Target, a lipocalin-like domain-containing protein from Chitinophaga: MKILKIVFVLLMLTGVKVWAQQPTSIDARLQGTWHIRSVTATYSHMQTGALLQQKEITASDSIQLLSGSIFLRLEFAGNECTAKQAYSRQTWSCTSRDTGVLEFKQLLLGPAKAPNDPQQQQPLRWPYRFDQTGQLTSGPFTIGYMDASGKPVKVLYSCHYIKD

Starting minibinder: DELYDLLREMGFREEDIEEVRRRIEAKRTDFYIIRVYAKSGREYLDISFNPDGTITVNYVVDGDLEGIILARDPEELLQLLREVYRQRQ

Folding the sequences together gives this model.
């Protein structure tokens, strides 16, 4: 049911915090609100690997044009993260298994899409690090697209955040 | 169509592929996300239909985001998915 997917995101924000709590707290340095400052990006030809361009993207509109999946704002509160993207805002349940990696799960409300498949709830791993000044970087990530001439391009990028 | 055949060849569940097909054929323009699970249980695609007409695909394997695809339309999505699939082989 298509409504279930939309309602699933909205309804999970209010009802499951007690059951979703983890005994291991996520990295305390993450707590609070972060805004994207810049994205460093390396462009290469997807088929050959040839380097095409390297740049740092600082303008918010230009960052959104690179990828709508980039988190423009992150708000960590306890073991939850509310992340804003170009077209959506979602809240994730976060856990830590490894140094510098969070596991993000969407907060679900209602039955699993395939209730007999335990892999349906597999968490998304989100790598991060802090620099010497305490600023947050996530990534690296990759995105593929076709440029204006029809050539497939691969971008390896990292997102740099400033705490509010 | 070749896009849905590729998704089947990549091992994704038919019911999820059918939801993608229905969304594309309905020519809707609202923001919408479809998760497409692999039969293996090890991977999934999050396919976002964006208001500007573009399609974003997040490809996740064993919890790791292997890559993102940004396509202007379903034909471009097919071409990019073929490249990603070929490189994975």
């Amino acid at each position: 049911m298509k409504i279930l997917k939309i309602v699933f995101v909205l309804l999970m924000l209010t009802g499951v915090k007690v059951w979703a709590q983890q005994p291991t707290s996520i990295d305390a340095r993450l707590q609070g609100t972060w805004h994207i400052r810049s994205v460093t990006a390396t462009y290469s030809h997807m088929q050959t690997g040839a380097l095409l361009q390297q740049k740092e993207i600082t303008a918010s509109d230009s960052i959104q044009l690179l990828s709508g999946s980039i988190f423009l704002r992150l708000e960590f509160a306890g073991n939850e993260c509310t992340a804003k993207q170009a077209y959506s805002r979602q809240t994730w349940s976060c856990t830590s298994r490894d140094t510098g990696v969070l596991e993000f799960k969407q907060l679900l409300l209602g039955p699993a899409k395939a209730p007999n498949d335990p892999q349906q709830q597999q968490p998304l791993r989100w790598p991060y690090r802090f620099d010497q000044t305490g600023q947050l970087t996530s990534g690296p990530f990759t995105i593929g697209y076709m440029d204006a001439s029809g050539k497939p391009v691969k971008v390896l990028y990292s997102c740099h955040y400033i705490k509010d | 169509d070749e896009l849905y055949d590729l998704l089947r060849e990549m091992g994704f569940r038919e019911e999820d592929i059918e939801e993608v097909r229905r969304r594309i054929e309905a020519k809707r323009t609202d923001f919408y996300i479809i998760r497409v699970y692999a039969k293996s249980g090890r991977e999934y695609l999050d396919i976002s239909f964006n208001p500007d007409g573009t399609i974003t695909v997040n490809y996740v394997v064993d919890g790791d985001l292997e890559g993102i695809i940004l396509a202007r339309d379903p034909e471009e999505l097919l071409q990019l998915l073929r490249e990603v699939y070929r490189q994975r082989q």

All structures and effects on binding were predicted by a model, not measured.

## Round 1

The binder was mutated from F to W at position 31 and from E to W at position 76, giving a large predicted loss. In the starting design, F31 lay in a loop against target Y87 and S88, and E76, on the third helix, rested on target M146. The variant could not be placed reliably on the target. Either bulky indole may have crowded its site, and neither was kept.

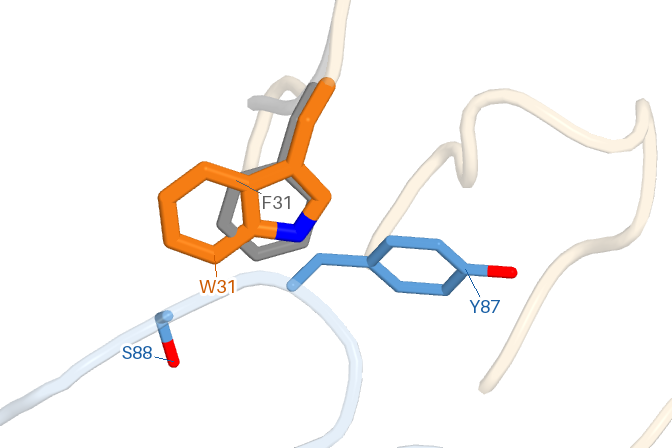
F to W at binder position 31 beside target Y87 and S88, with the old side chain gray, the new one orange and target residues blue. Throughout, dashed lines are the polar contacts of just the one model drawn; only those that persist from model to model count as bonds in the text.

## Round 2

With R to F at position 13 and G to I at position 67, the modelled interaction got much stronger. G67, on the binder's fourth strand, had only grazed target T142, whereas I67 lay along T142, I143 and G144. A β-branched side chain suits a strand and supplies nonpolar surface that glycine lacks. Loop position 13 went from no lasting contact to brushing target N116.

Elsewhere, binder G41 gained a backbone hydrogen bond to target Q122 and binder Q79 met target M146, while binder N58 lost its bond to target S69. I67 seemed the likelier cause of the gain, though it was not tested alone. This variant became the current lead.

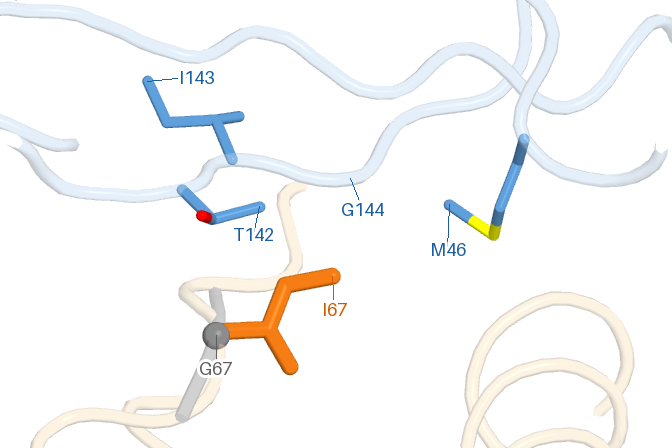
G to I at binder position 67, with target M46, T142, I143 and G144.

## Round 3

E to K at position 43 and L to K at position 80 made the design far less likely to bind, by the model. E43, on the second strand, had only skimmed target Q122, but L80, on the third helix, had covered target G144, Y145 and M146. No dependable complex emerged, plausibly because a charged amine would be costly to bury on that largely nonpolar patch. Both mutations were dropped.

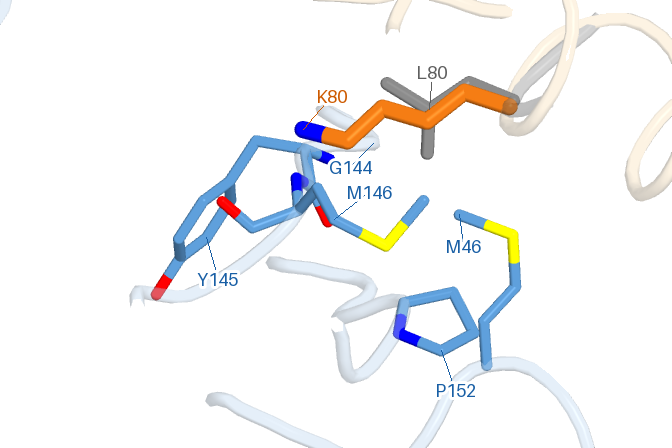
L to K at binder position 80, laid onto the earlier pose, with target M46, G144, Y145, M146 and P152.

## Round 4

F to Y at position 13 and F to I at position 31 left the ranking about the same. Neither new residue kept a stable contact, so the touch on target N116 and position 31's packing with target Y87 and S88 disappeared. The pose shifted, and binder G41 lost its bond to target Q122. Neither phenylalanine appeared essential, but the current lead stayed.

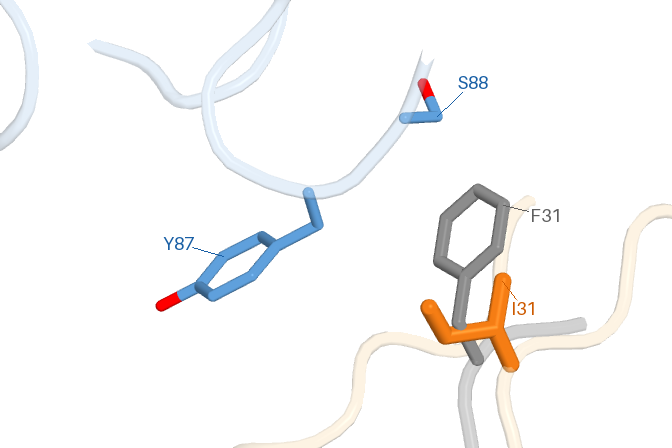
F to I at binder position 31, with target Y87 and S88.

## Round 5

A large predicted loss followed T to H at position 56 and G to K at position 63. T56, on the third strand, had been at the fringe of target G68, while loop residue G63 had formed a backbone-to-backbone hydrogen bond with target R125. The model found no convincing placement. Lysine may have disfavored a loop shape open to glycine, or been repelled by R125, though histidine could also have contributed. Neither was retained.

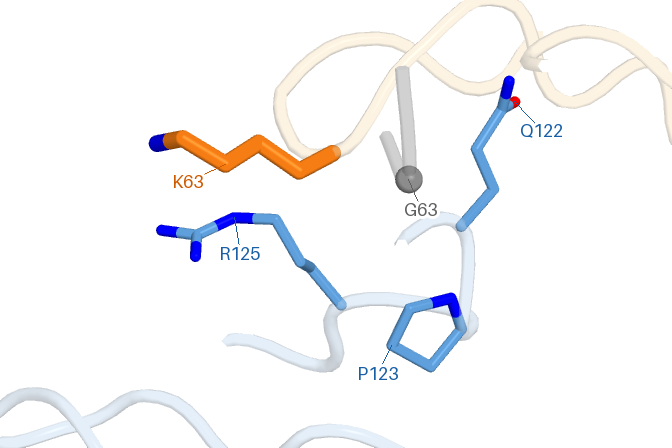
G to K at binder position 63, laid onto the earlier pose, with target Q122, P123 and R125.

## Round 6

E to G at position 43 and L to F at position 80 made little predicted difference. F80 kept leucine's contacts with target G144, Y145 and M146 and extended to M46 and P152, which binder E83 now also met. Position 43 lost its slight touch on target Q122, and binder G41 lost its bond to that residue. The patch evidently had room for an aromatic ring, although any benefit might have been offset by the glycine. The current lead was unchanged.

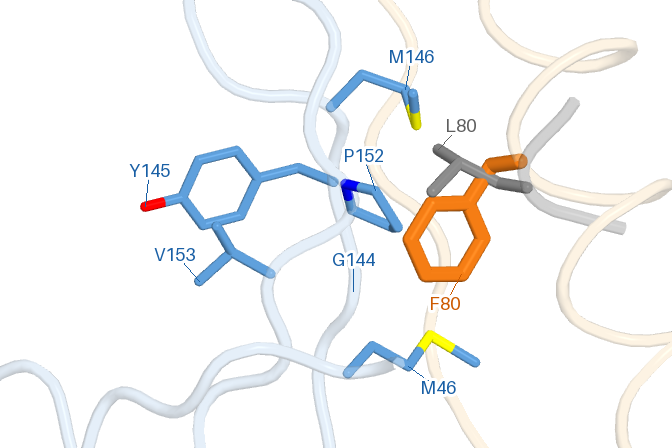
L to F at binder position 80, with target M46, G144, Y145, M146, P152 and V153.

## Round 7

The variant with P to H at position 51 and L to Q at position 80 ranked far worse. Loop residue P51 had leaned on target Y87 and L80 on target G144 to M146, but the new binder had no well-defined position. As in round 3, a polar side chain at 80 was a likely culprit, though losing the rigid proline could also have mattered. The pair was discarded.

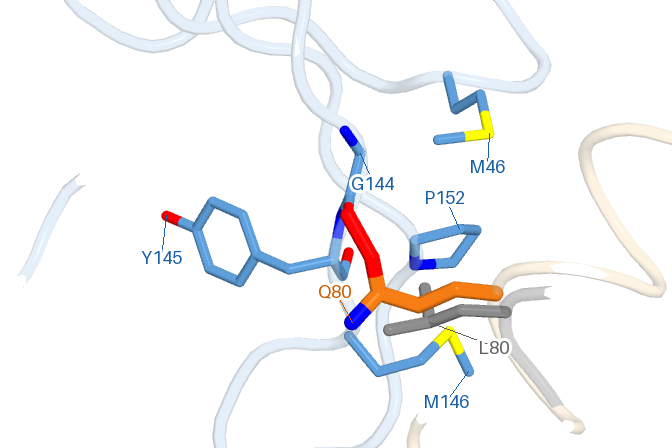
L to Q at binder position 80, with target M46, G144, Y145, M146 and P152.

## Round 8

After F to E at position 31 and V to Y at position 60, the modelled interaction was about as strong as before. On the third strand, the larger Y60 settled against target L124, which valine had scarcely reached. The pose moved, E31 made no lasting contact, and binder N50, P51 and D52 all let go of target Y87. New packing may have balanced those losses, or the Y87 site may have contributed little. Neither mutation was carried forward.

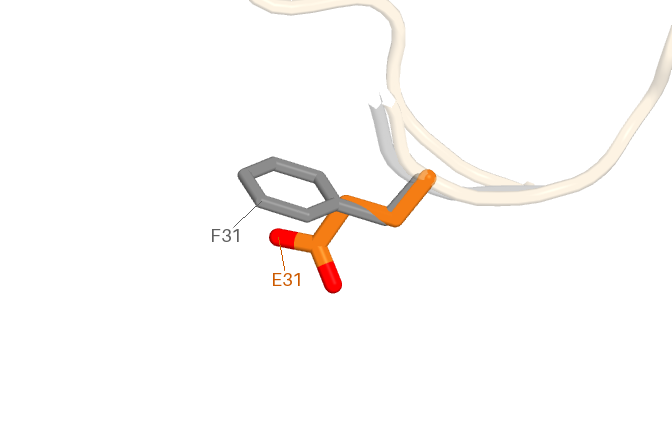
F to E at binder position 31, with the old binder laid onto the new pose and no target residue near enough to draw.

## Round 9

I to L at position 67 and E to G at position 83 produced a design expected to be a weaker binder. L67 still met target T142 and I143 but missed G144. On the third helix, G83 gave up glutamate's packing with target M46 and Q47 and its hydrogen bond to Q47. Binder Q87 also lost its bond to the backbone of target M46. Both sites thinned, and glycine can loosen a helix, so either mutation might have been responsible. Both were set aside.

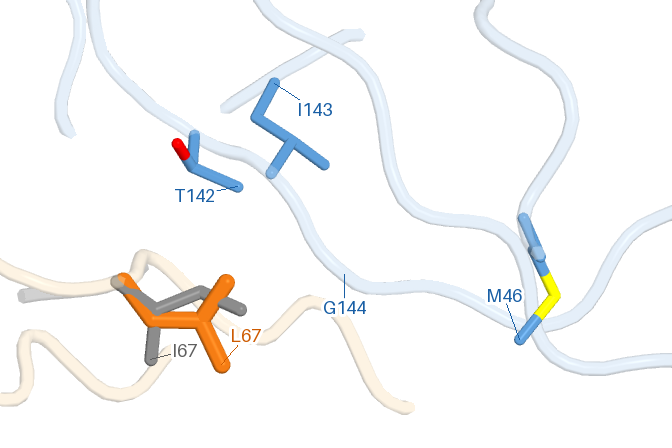
I to L at binder position 67, with target M46, T142, I143 and G144.

## Round 10

Y to N at position 37 and I to H at position 68 brought a predicted gain. On the first strand, position 37 traded contact with target N116 for Q119. On the fourth, H68 kept the backbone hydrogen bonds to target T142 and G144 and the packing with S69 and I143. It lost target Y157 but added a hydrogen bond to the nearby S69, which isoleucine's side chain cannot make.

Binder D52 gained packing with target Y87, while binder L70 and Q79 lost theirs with target I143 and M146, respectively. The new hydrogen bond may have helped, but the mutations were not separated. Both entered the current lead.

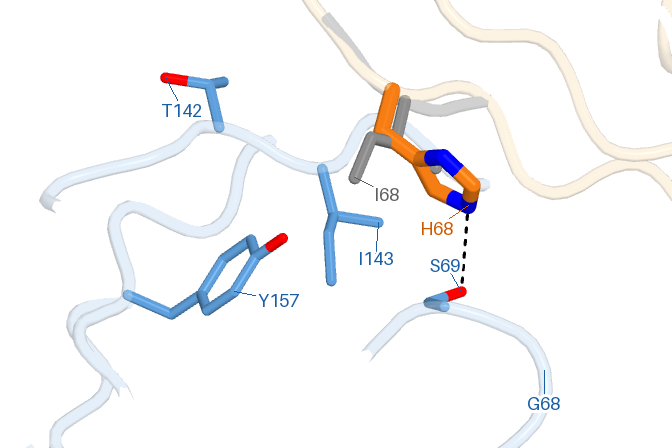
I to H at binder position 68, with target G68, S69, T142, I143 and Y157.

## Round 11

The modelled interaction got much weaker with I to M at position 69 and L to N at position 80. Binder I69, on the fourth strand, had only brushed target G144, whereas L80 had spanned G144 to M146. No trustworthy complex was predicted. Like lysine and glutamine, asparagine probably suited that nonpolar surface poorly, though M69 may have shared the blame. The current lead stood.

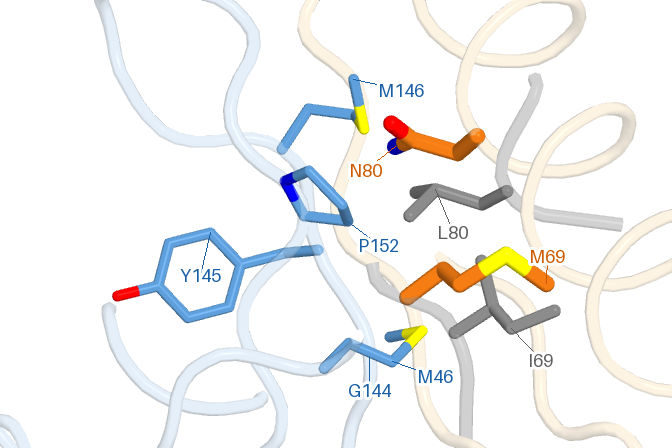
L to N at binder position 80 and I to M at 69, with target M46, G144, Y145, M146 and P152.

## Round 12

With F to Q at position 31 and T to Q at position 56, the design ranked worse. Q31 left target S88 and only skimmed Y87. Q56 formed a hydrogen bond to the backbone of target G68, and binder L80 reached target M46. Since F31 had been replaced without an overall cost in rounds 4 and 8, the contacts did not clearly explain this loss. Neither glutamine was kept.

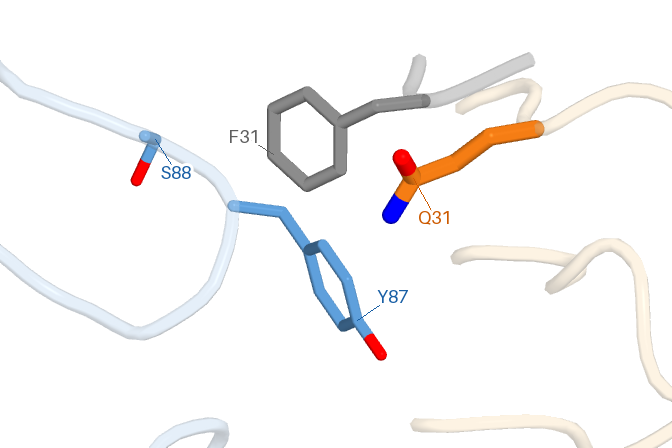
F to Q at binder position 31, with target Y87 and S88.

## Round 13

N to E at position 37 and H to I at position 68 made binding less likely, by the model. E37 lay against target K113 and Q119 but brought its negative charge close to target D117. I68 regained target Y157 and lost the hydrogen bond to S69. Binder L70 picked up target S67 and I143, binder Q79 returned to target M146, and binder D52 lost its packing with target Y87. Repulsion, the missing hydrogen bond or both may have outweighed the added packing. The current lead kept N37 and H68.

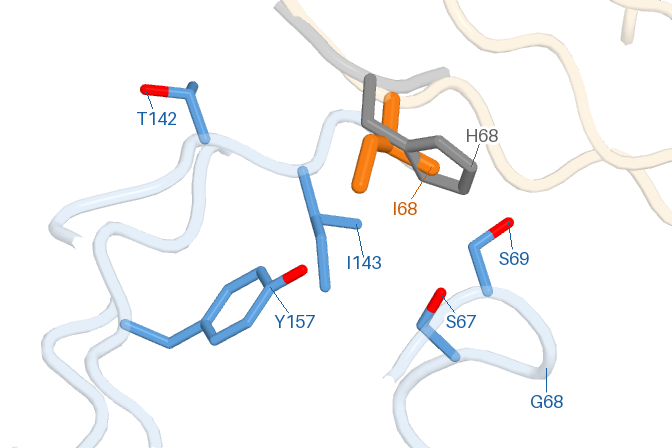
H to I at binder position 68, with target S67, G68, S69, T142, I143 and Y157.

## Round 14

Mutating Y to V at position 44 and L to I at position 65 gave a predicted loss. On the second strand, the short V44 no longer reached target Q122. On the fourth, I65 left target F141 and just touched L124. The pose shifted: binder D64 met target R125, but binder F31 lost target S88, and binder N50 and P51 lost target Y87. The original side chains probably helped seat the binder, and both were retained.

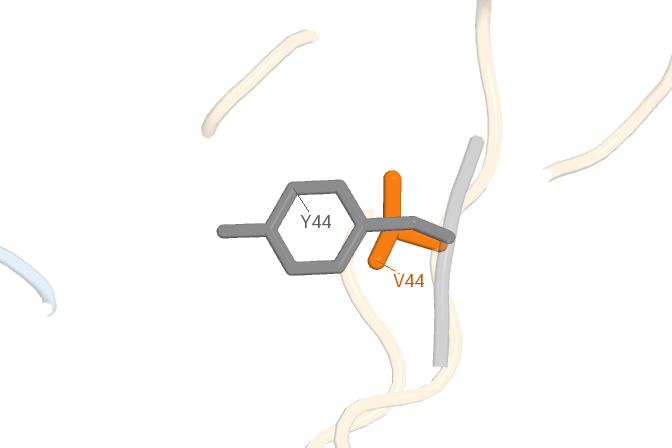
Y to V at binder position 44, with the old binder laid onto the new pose and no target residue near enough to draw.

## Round 15

I to M at position 34 and N to L at position 37, both on the first strand, strengthened the modelled interaction. Position 34 had no stable target contact before or after, and L37 rested on target Q119 as asparagine had. Binder R35 and Y44 gained hydrogen bonds to the backbones of target Q120 and P123, respectively. Either mutation may have subtly repositioned the sheet, but their own contacts did not account for the gain. Both were carried forward.

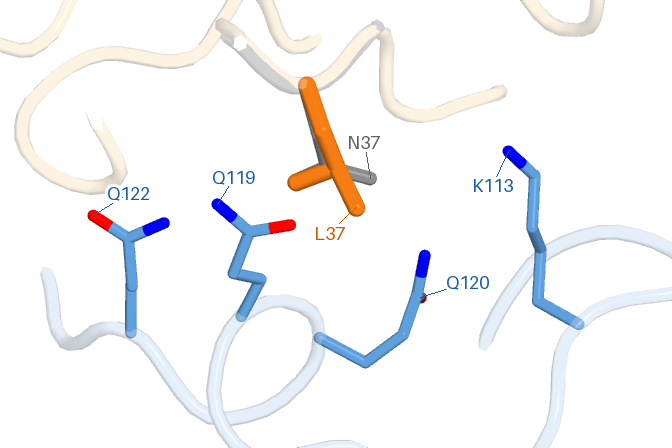
N to L at binder position 37, with target K113, Q119, Q120 and Q122.

## Final design

The round 15 variant was the best overall and ranked far better than the start, with a confidently predicted interface. It carried F13, M34, L37, I67 and H68.

Final sequence: DELYDLLREMGFFEEDIEEVRRRIEAKRTDFYIMRVLAKSGREYLDISFNPDGTITVNYVVDGDLEIHILARDPEELLQLLREVYRQRQ

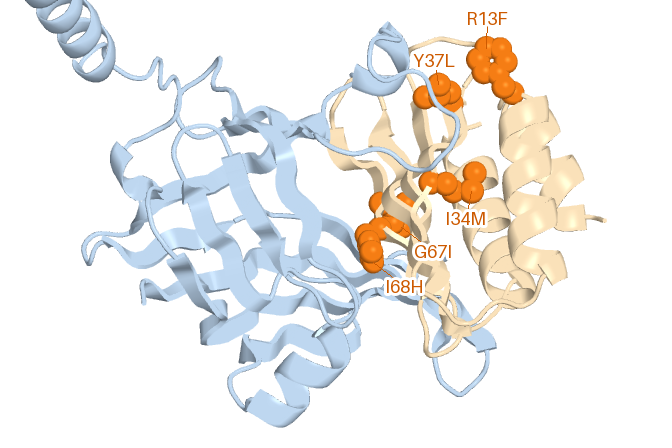
The final complex, with the target pale blue, the binder pale orange and side chains that differ from the start as orange spheres.

The predictions favor a binder strand paired with target T142 to G144 through backbone hydrogen bonds from positions 68 and 70. Along it, they favor L65 against target F141, a β-branched hydrophobe at 67, and a residue at 68 that can hydrogen bond to target S69. On the adjoining helix, position 80 appears to need a sizeable nonpolar side chain, L or F, over target G144 to M146, with E83 reaching target M46 and Q47.

The best model also has an uncharged residue at 37 against target Q119, R35 and Y44 bonding to the backbone between target Q120 and P123, and G63 beside target R125. Binder D16 and D64 form salt bridges with target K113 and R125, respectively. Contacts with target Y87 seem more dispensable.

Because mutations came in pairs, individual effects remain inferences. The predictions argue most consistently against polar or charged residues at 80, and more tentatively against an acid near target D117, lysine at 63, glycine at 83 and a short side chain at 44.